Interviewer: The target is the factor H binding protein-like C-terminal domain-containing protein of Neisseria weixii, possibly just one domain of it, and the binder is a nanobody.

Target sequence: MSGSFQYKGVALSSNGQGVFNYHVDFAQKTGSGEITGLKEHGHITLHKAVITDKLDSTLFQGITSKPMAGIEGKATGSNLDCNPVYRLGFFGPKAEEIAGHIEVRNQDPIHKHTYTTHPIGFSGLRQ

Starting nanobody: QVQLQESGGGLVQPGGSLRLSCAASGSISRAGVMGWYRQTPGNQRELVATILTRIFGFYADSLKGRFTISRENAENTVYLQMNSLKPEDTAIYYCKYTRLSRSGELEDYWGQGTQVTVSS

How does this design sit?

Designer: It lies across the target's strands. In CDR1, Ala31 meets target Ser123, Gly124 and Leu125, and Val33 meets Val10, Leu12 and Gln17. In CDR2, Thr50, Leu52 and Phe58 gather around target Leu12, while Arg54 forms a salt bridge with target Glu97. In CDR3, Thr98 hydrogen-bonds to target Gln17, and Leu100 and Leu106 rest against target Val19. Numbering is sequential along each chain, not by an antibody scheme. Every structure and outcome here is computed rather than measured.

Interviewer: What happens when the binder's arginine 102 goes to serine?

Designer: Predicted binding is about the same. Neither side chain makes lasting contact with the target from this CDR3 position, so the charge seems dispensable. The starting design remains the running best.

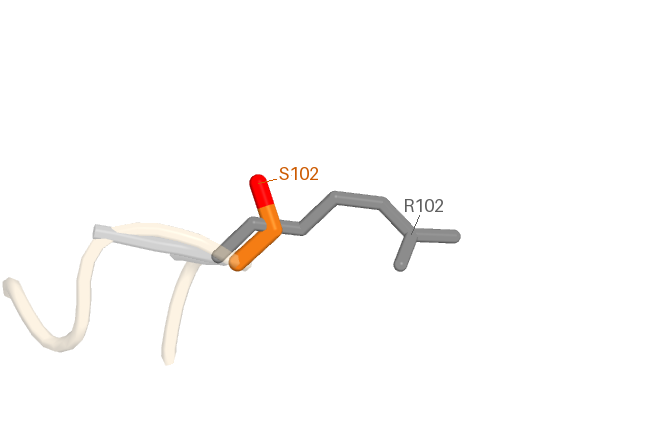
Arginine 102 to serine, with no target residue near enough to draw; close-ups show old side chains in gray, new ones in orange and target residues in blue. Throughout, dashed lines are the polar contacts of just the one model drawn; only those that persist from model to model count as bonds in the text.

Interviewer: How about valine 33 to isoleucine with threonine 53 to arginine?

Designer: This variant is predicted to bind better, and it becomes the running best. Ile33 keeps valine's partners, target Val10, Leu12 and Gln17, with a little more hydrocarbon. Thr53 only grazes target Glu97 and Ala99, whereas the long, positive Arg53 forms a salt bridge with the first and leans on the second. Binder Phe56 also reaches target Gly100, while Arg54 loses contacts, including a backbone hydrogen bond to target Gln61. Either mutation could be responsible.

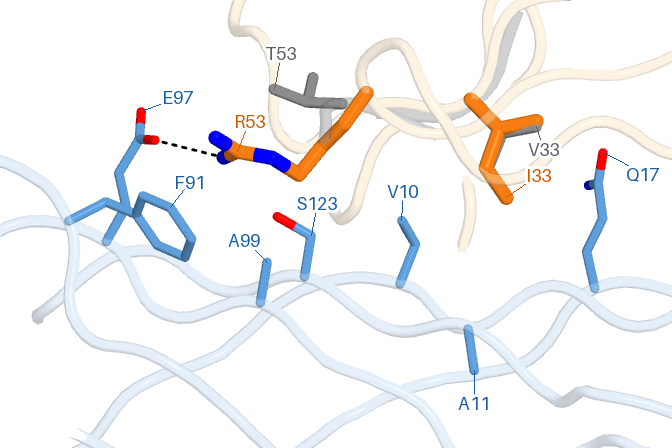
Valine 33 to isoleucine and threonine 53 to arginine, with target residues including Val10, Gln17, Glu97 and Ala99.

Interviewer: And isoleucine 33 to histidine with leucine 52 to arginine?

Designer: Computed binding goes down, so both are dropped. His33 no longer reaches target Gln17. Leu52 lies against target Leu12, Gly121, Phe122 and Ser123, but Arg52 keeps only Ser123. Polar side chains probably suit this largely nonpolar patch poorly, even though binder Arg54 gains a salt bridge with target Glu97.

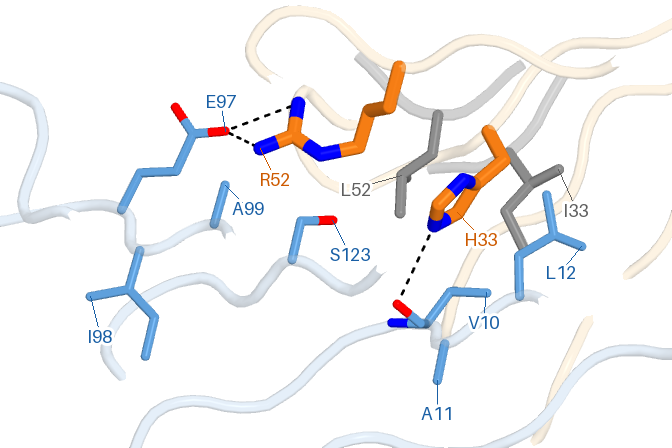
Isoleucine 33 to histidine and leucine 52 to arginine, with target residues including Val10, Leu12 and Ser123.

Interviewer: What about glycine 32 to serine with phenylalanine 58 to valine?

Designer: Predicted affinity is higher, making this the running best. Position 32 just brushes target Val10 either way. Val58 retains target Leu12, Ser13 and Ser14 but gives up Pro119. Meanwhile binder Phe56 leaves target Gly100 and His101 for Leu12 and Ile120. The smaller valine may make room for that ring to find more hydrophobic partners, though the serine could also contribute.

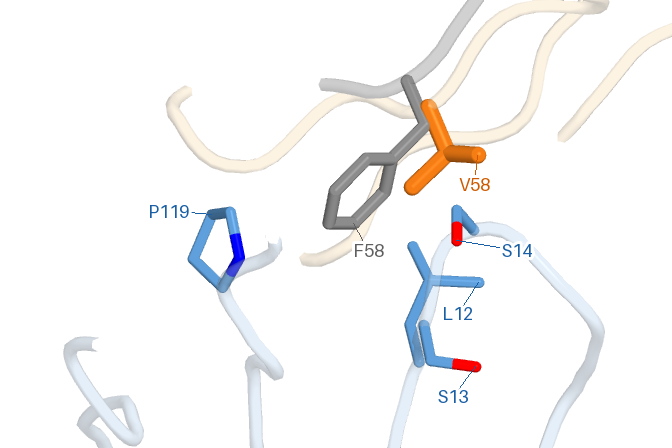
Phenylalanine 58 to valine, beside target Leu12, Ser13, Ser14 and Pro119.

Interviewer: What does arginine 54 to glutamate do?

Designer: Computed binding holds steady, and the running best stands. By now Arg54 has no stable hold on the target, and Glu54 finds none, which may be why reversing the charge matters so little.

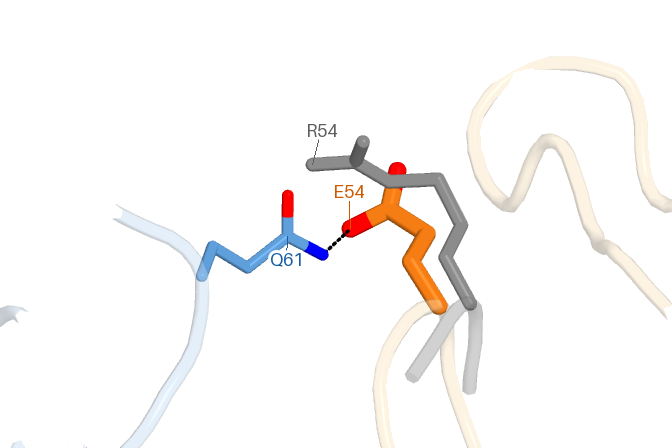
Arginine 54 to glutamate, near target Gln61.

Interviewer: And serine 29 to threonine?

Designer: Predicted affinity is essentially unchanged, so serine stays. Both residues only skim target Leu125 from CDR1, and the added methyl group finds no new partner.

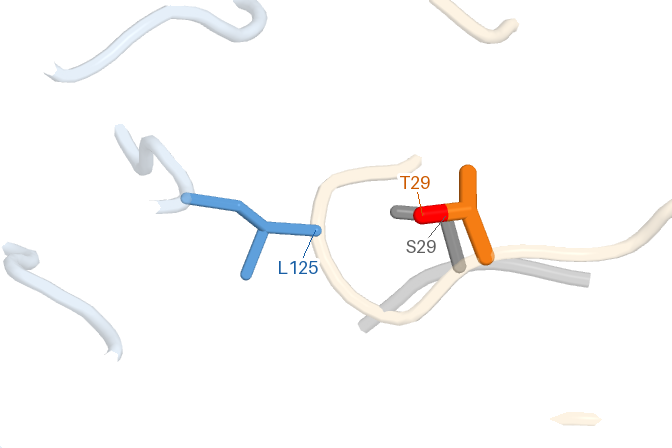
Serine 29 to threonine, near target Leu125.

Interviewer: How does isoleucine 51 to methionine fare with leucine 52 to tryptophan?

Designer: The variant is expected to be a much weaker binder and is set aside. Ile51 hardly reaches target Leu12, while Met51 contacts Gln61. Trp52 keeps target Leu12, Gly121 and Phe122 and adds Ala11. However, binder Arg30 loses its salt bridge to target Glu97, and binder Phe56 comes off Leu12. The bulky ring may displace its neighbours, although methionine could share the blame.

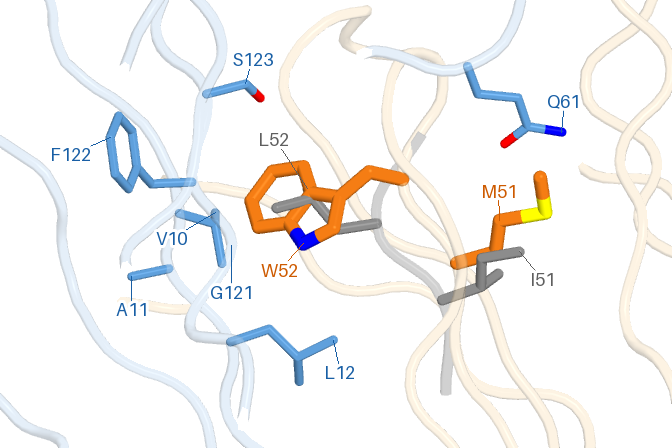
Isoleucine 51 to methionine and leucine 52 to tryptophan, with target residues including Ala11, Leu12, Gln61 and Phe122.

Interviewer: What about leucine 52 to phenylalanine with threonine 98 to methionine?

Designer: Predicted binding is far weaker, and neither is kept. Phe52 touches the same target residues as leucine, but the nanobody shifts position. Met98 lies against target Val10 and Gln17 without threonine's hydrogen bond to Gln17, which binder Lys96 now supplies. Binder Ala31, Ile33 and Arg53 all lose contacts. Extra bulk at either site might be unseating the binder.

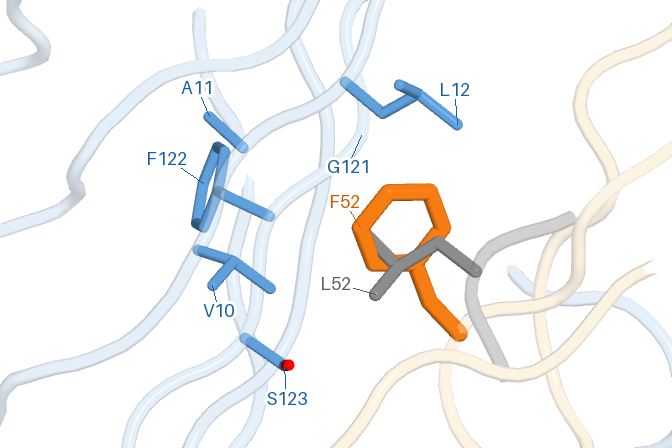
Leucine 52 to phenylalanine, with target residues including Leu12, Gly121 and Phe122.

Interviewer: And serine 32 to tryptophan with leucine 52 to tryptophan?

Designer: This pair is predicted to bind much worse, so the running best stays. Position 32 trades a faint touch on target Val10 for one on Ser123. Trp52 retains leucine's partners, yet the binder moves, breaking the bridge from its Arg30 to target Glu97 and pulling its Ile33 off target Gln17. Every aromatic at 52 has come with a large predicted loss, which suggests limited room, though each had a companion mutation.

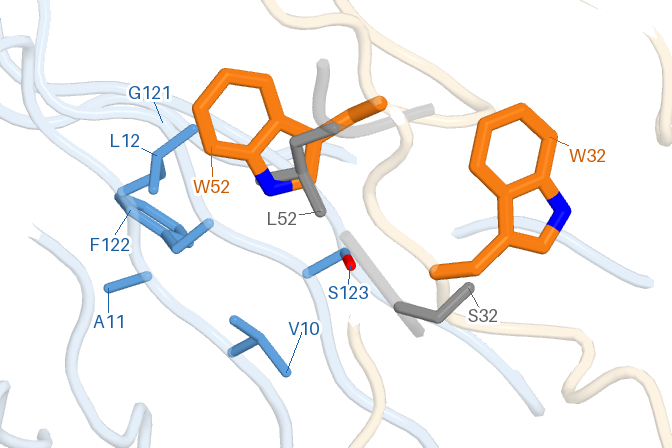
Serine 32 to tryptophan and leucine 52 to tryptophan, with target residues including Val10, Leu12, Phe122 and Ser123.

Interviewer: In CDR3, what comes of arginine 99 to threonine with leucine 100 to proline?

Designer: Predicted affinity is lower, and both are discarded. Position 99 makes only glancing contact with target Val10 in either form. Leu100 spans target Lys8, Gly9 and Val19, whereas Pro100 meets Gly9 and Val10. Proline is shorter and constrains the backbone, so it plausibly cannot cover the same stretch, but the threonine's effect can't be separated out.

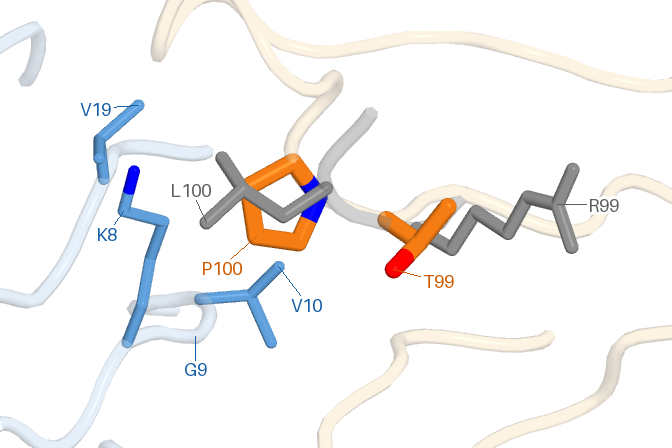
Arginine 99 to threonine and leucine 100 to proline, beside target Lys8, Gly9, Val10 and Val19.

Interviewer: What about leucine 106 to isoleucine?

Designer: Computed binding stays about level, and leucine is retained. Ile106 holds target Val19 but lets go of Gln17 and Gly18. Elsewhere, binder Arg54 regains contacts while Arg53 and Phe56 lose some. Either those changes balance, or a hydrophobic touch on Val19 is enough here.

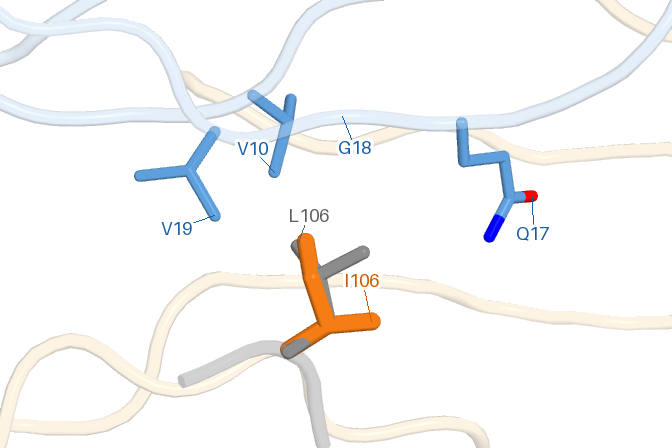
Leucine 106 to isoleucine, beside target Val10, Gln17, Gly18 and Val19.

Interviewer: And threonine 98 to arginine with aspartate 108 to threonine?

Designer: The variant is expected to be a weaker binder, so it isn't carried forward. Arg98 still hydrogen-bonds to target Gln17 but lacks threonine's close fit against it. Thr108 loses aspartate's slight touch on that glutamine, and binder Leu106 slips off it too. A hydrogen bond alone may not replace snug packing around Gln17.

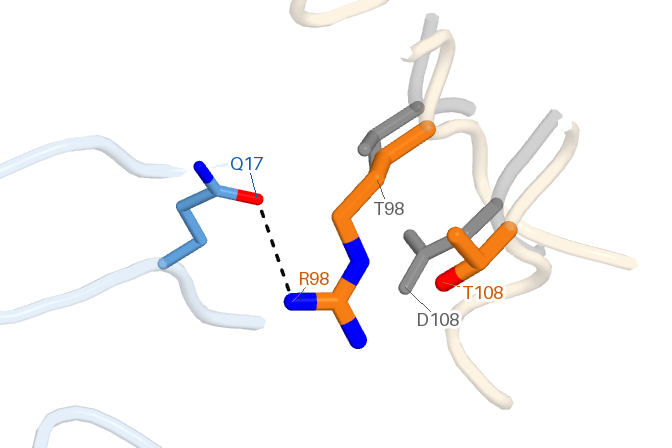
Threonine 98 to arginine and aspartate 108 to threonine, near target Gln17.

Interviewer: How about arginine 53 to tyrosine with leucine 106 to tyrosine?

Designer: Computed binding goes down sharply, leaving the running best in place. Tyr53 lies against target Phe91, Glu97 and Ala99, but being neutral it cannot keep the salt bridge. Tyr106 hydrogen-bonds to the target backbone at Gln17 and Gly18 while abandoning Val19, and binder Thr98 loses Gln17 altogether. The new contacts apparently fail to make up for the old.

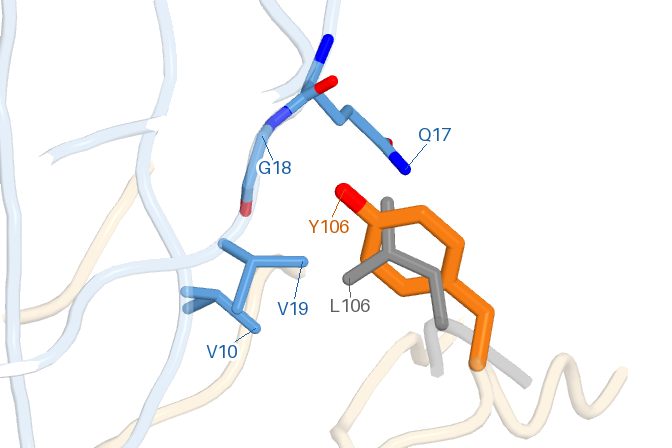
Leucine 106 to tyrosine, beside target Val10, Gln17, Gly18 and Val19.

Interviewer: What does glycine 57 to threonine do?

Designer: Predicted binding is stronger, and this becomes the running best. Neither residue has steady contact with the target. Binder Leu52 gains target Val10 and Ala11 while leaving Gly121, and binder Val58 releases target Ser13. Threonine allows fewer backbone shapes than glycine, so it may help by shaping CDR2, but the contacts don't establish that.

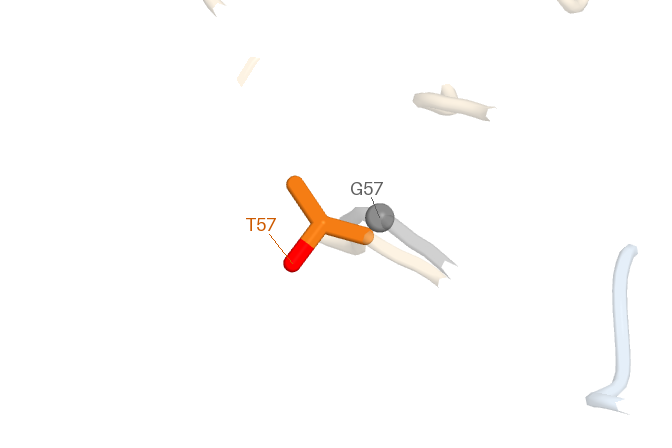
Glycine 57 to threonine, with no target residue near enough to draw.

Interviewer: And arginine 30 to asparagine with leucine 106 to proline?

Designer: Predicted affinity is much lower, and neither is adopted. Short, neutral Asn30 scarcely reaches target Glu97, so arginine's salt bridge is gone. Pro106 keeps only target Val19, and binder Leu52 loses target Val10 and Ala11. Isoleucine at 106 shed the same contacts as proline without a predicted penalty, so the lost bridge or proline's backbone constraint is a likelier cause.

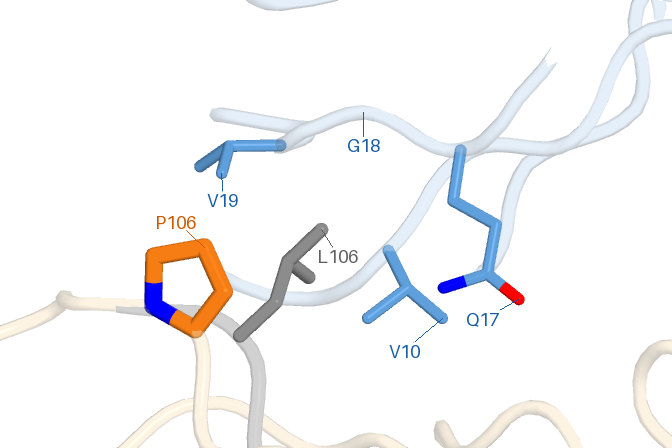
Leucine 106 to proline, beside target Val10, Gln17, Gly18 and Val19.

Interviewer: Which design comes out best overall?

Designer: The one carrying glycine 32 to serine, valine 33 to isoleucine, threonine 53 to arginine, glycine 57 to threonine and phenylalanine 58 to valine. It is predicted to bind far better than the start, with a confidently modelled interface.

Final nanobody: QVQLQESGGGLVQPGGSLRLSCAASGSISRASIMGWYRQTPGNQRELVATILRRIFTVYADSLKGRFTISRENAENTVYLQMNSLKPEDTAIYYCKYTRLSRSGELEDYWGQGTQVTVSS

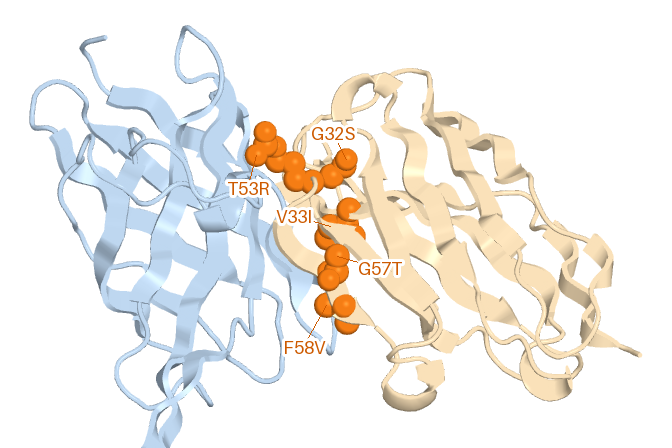
The whole final complex, with the target in pale blue, the binder in pale orange and side chains that differ from the start as orange spheres.

Interviewer: So what does this target want from a binder?

Designer: The predictions favor a hydrophobic centre around target Val10 and Leu12, formed by the binder's aliphatic Ile33, Leu52 and Val58, with Thr50 alongside and Phe56 reaching target His118 through Gly121. They favor long positive side chains, binder Arg30 and Arg53, at target Glu97. In CDR3, they favor compact, polar Thr98 against target Gln17, Leu100 across target Lys8, Gly9 and Val19, and leucine or isoleucine at 106. Away from the contact surface, threonine is preferred to glycine at binder 57, while 29, 54 and 102 tolerate the swaps tried.

The patterns to avoid all come from paired mutations, so they are less certain: aromatic or charged side chains at binder 52, histidine at 33, long side chains at 98, proline at 100, proline or tyrosine at 106, and loss of either arginine that pairs with target Glu97.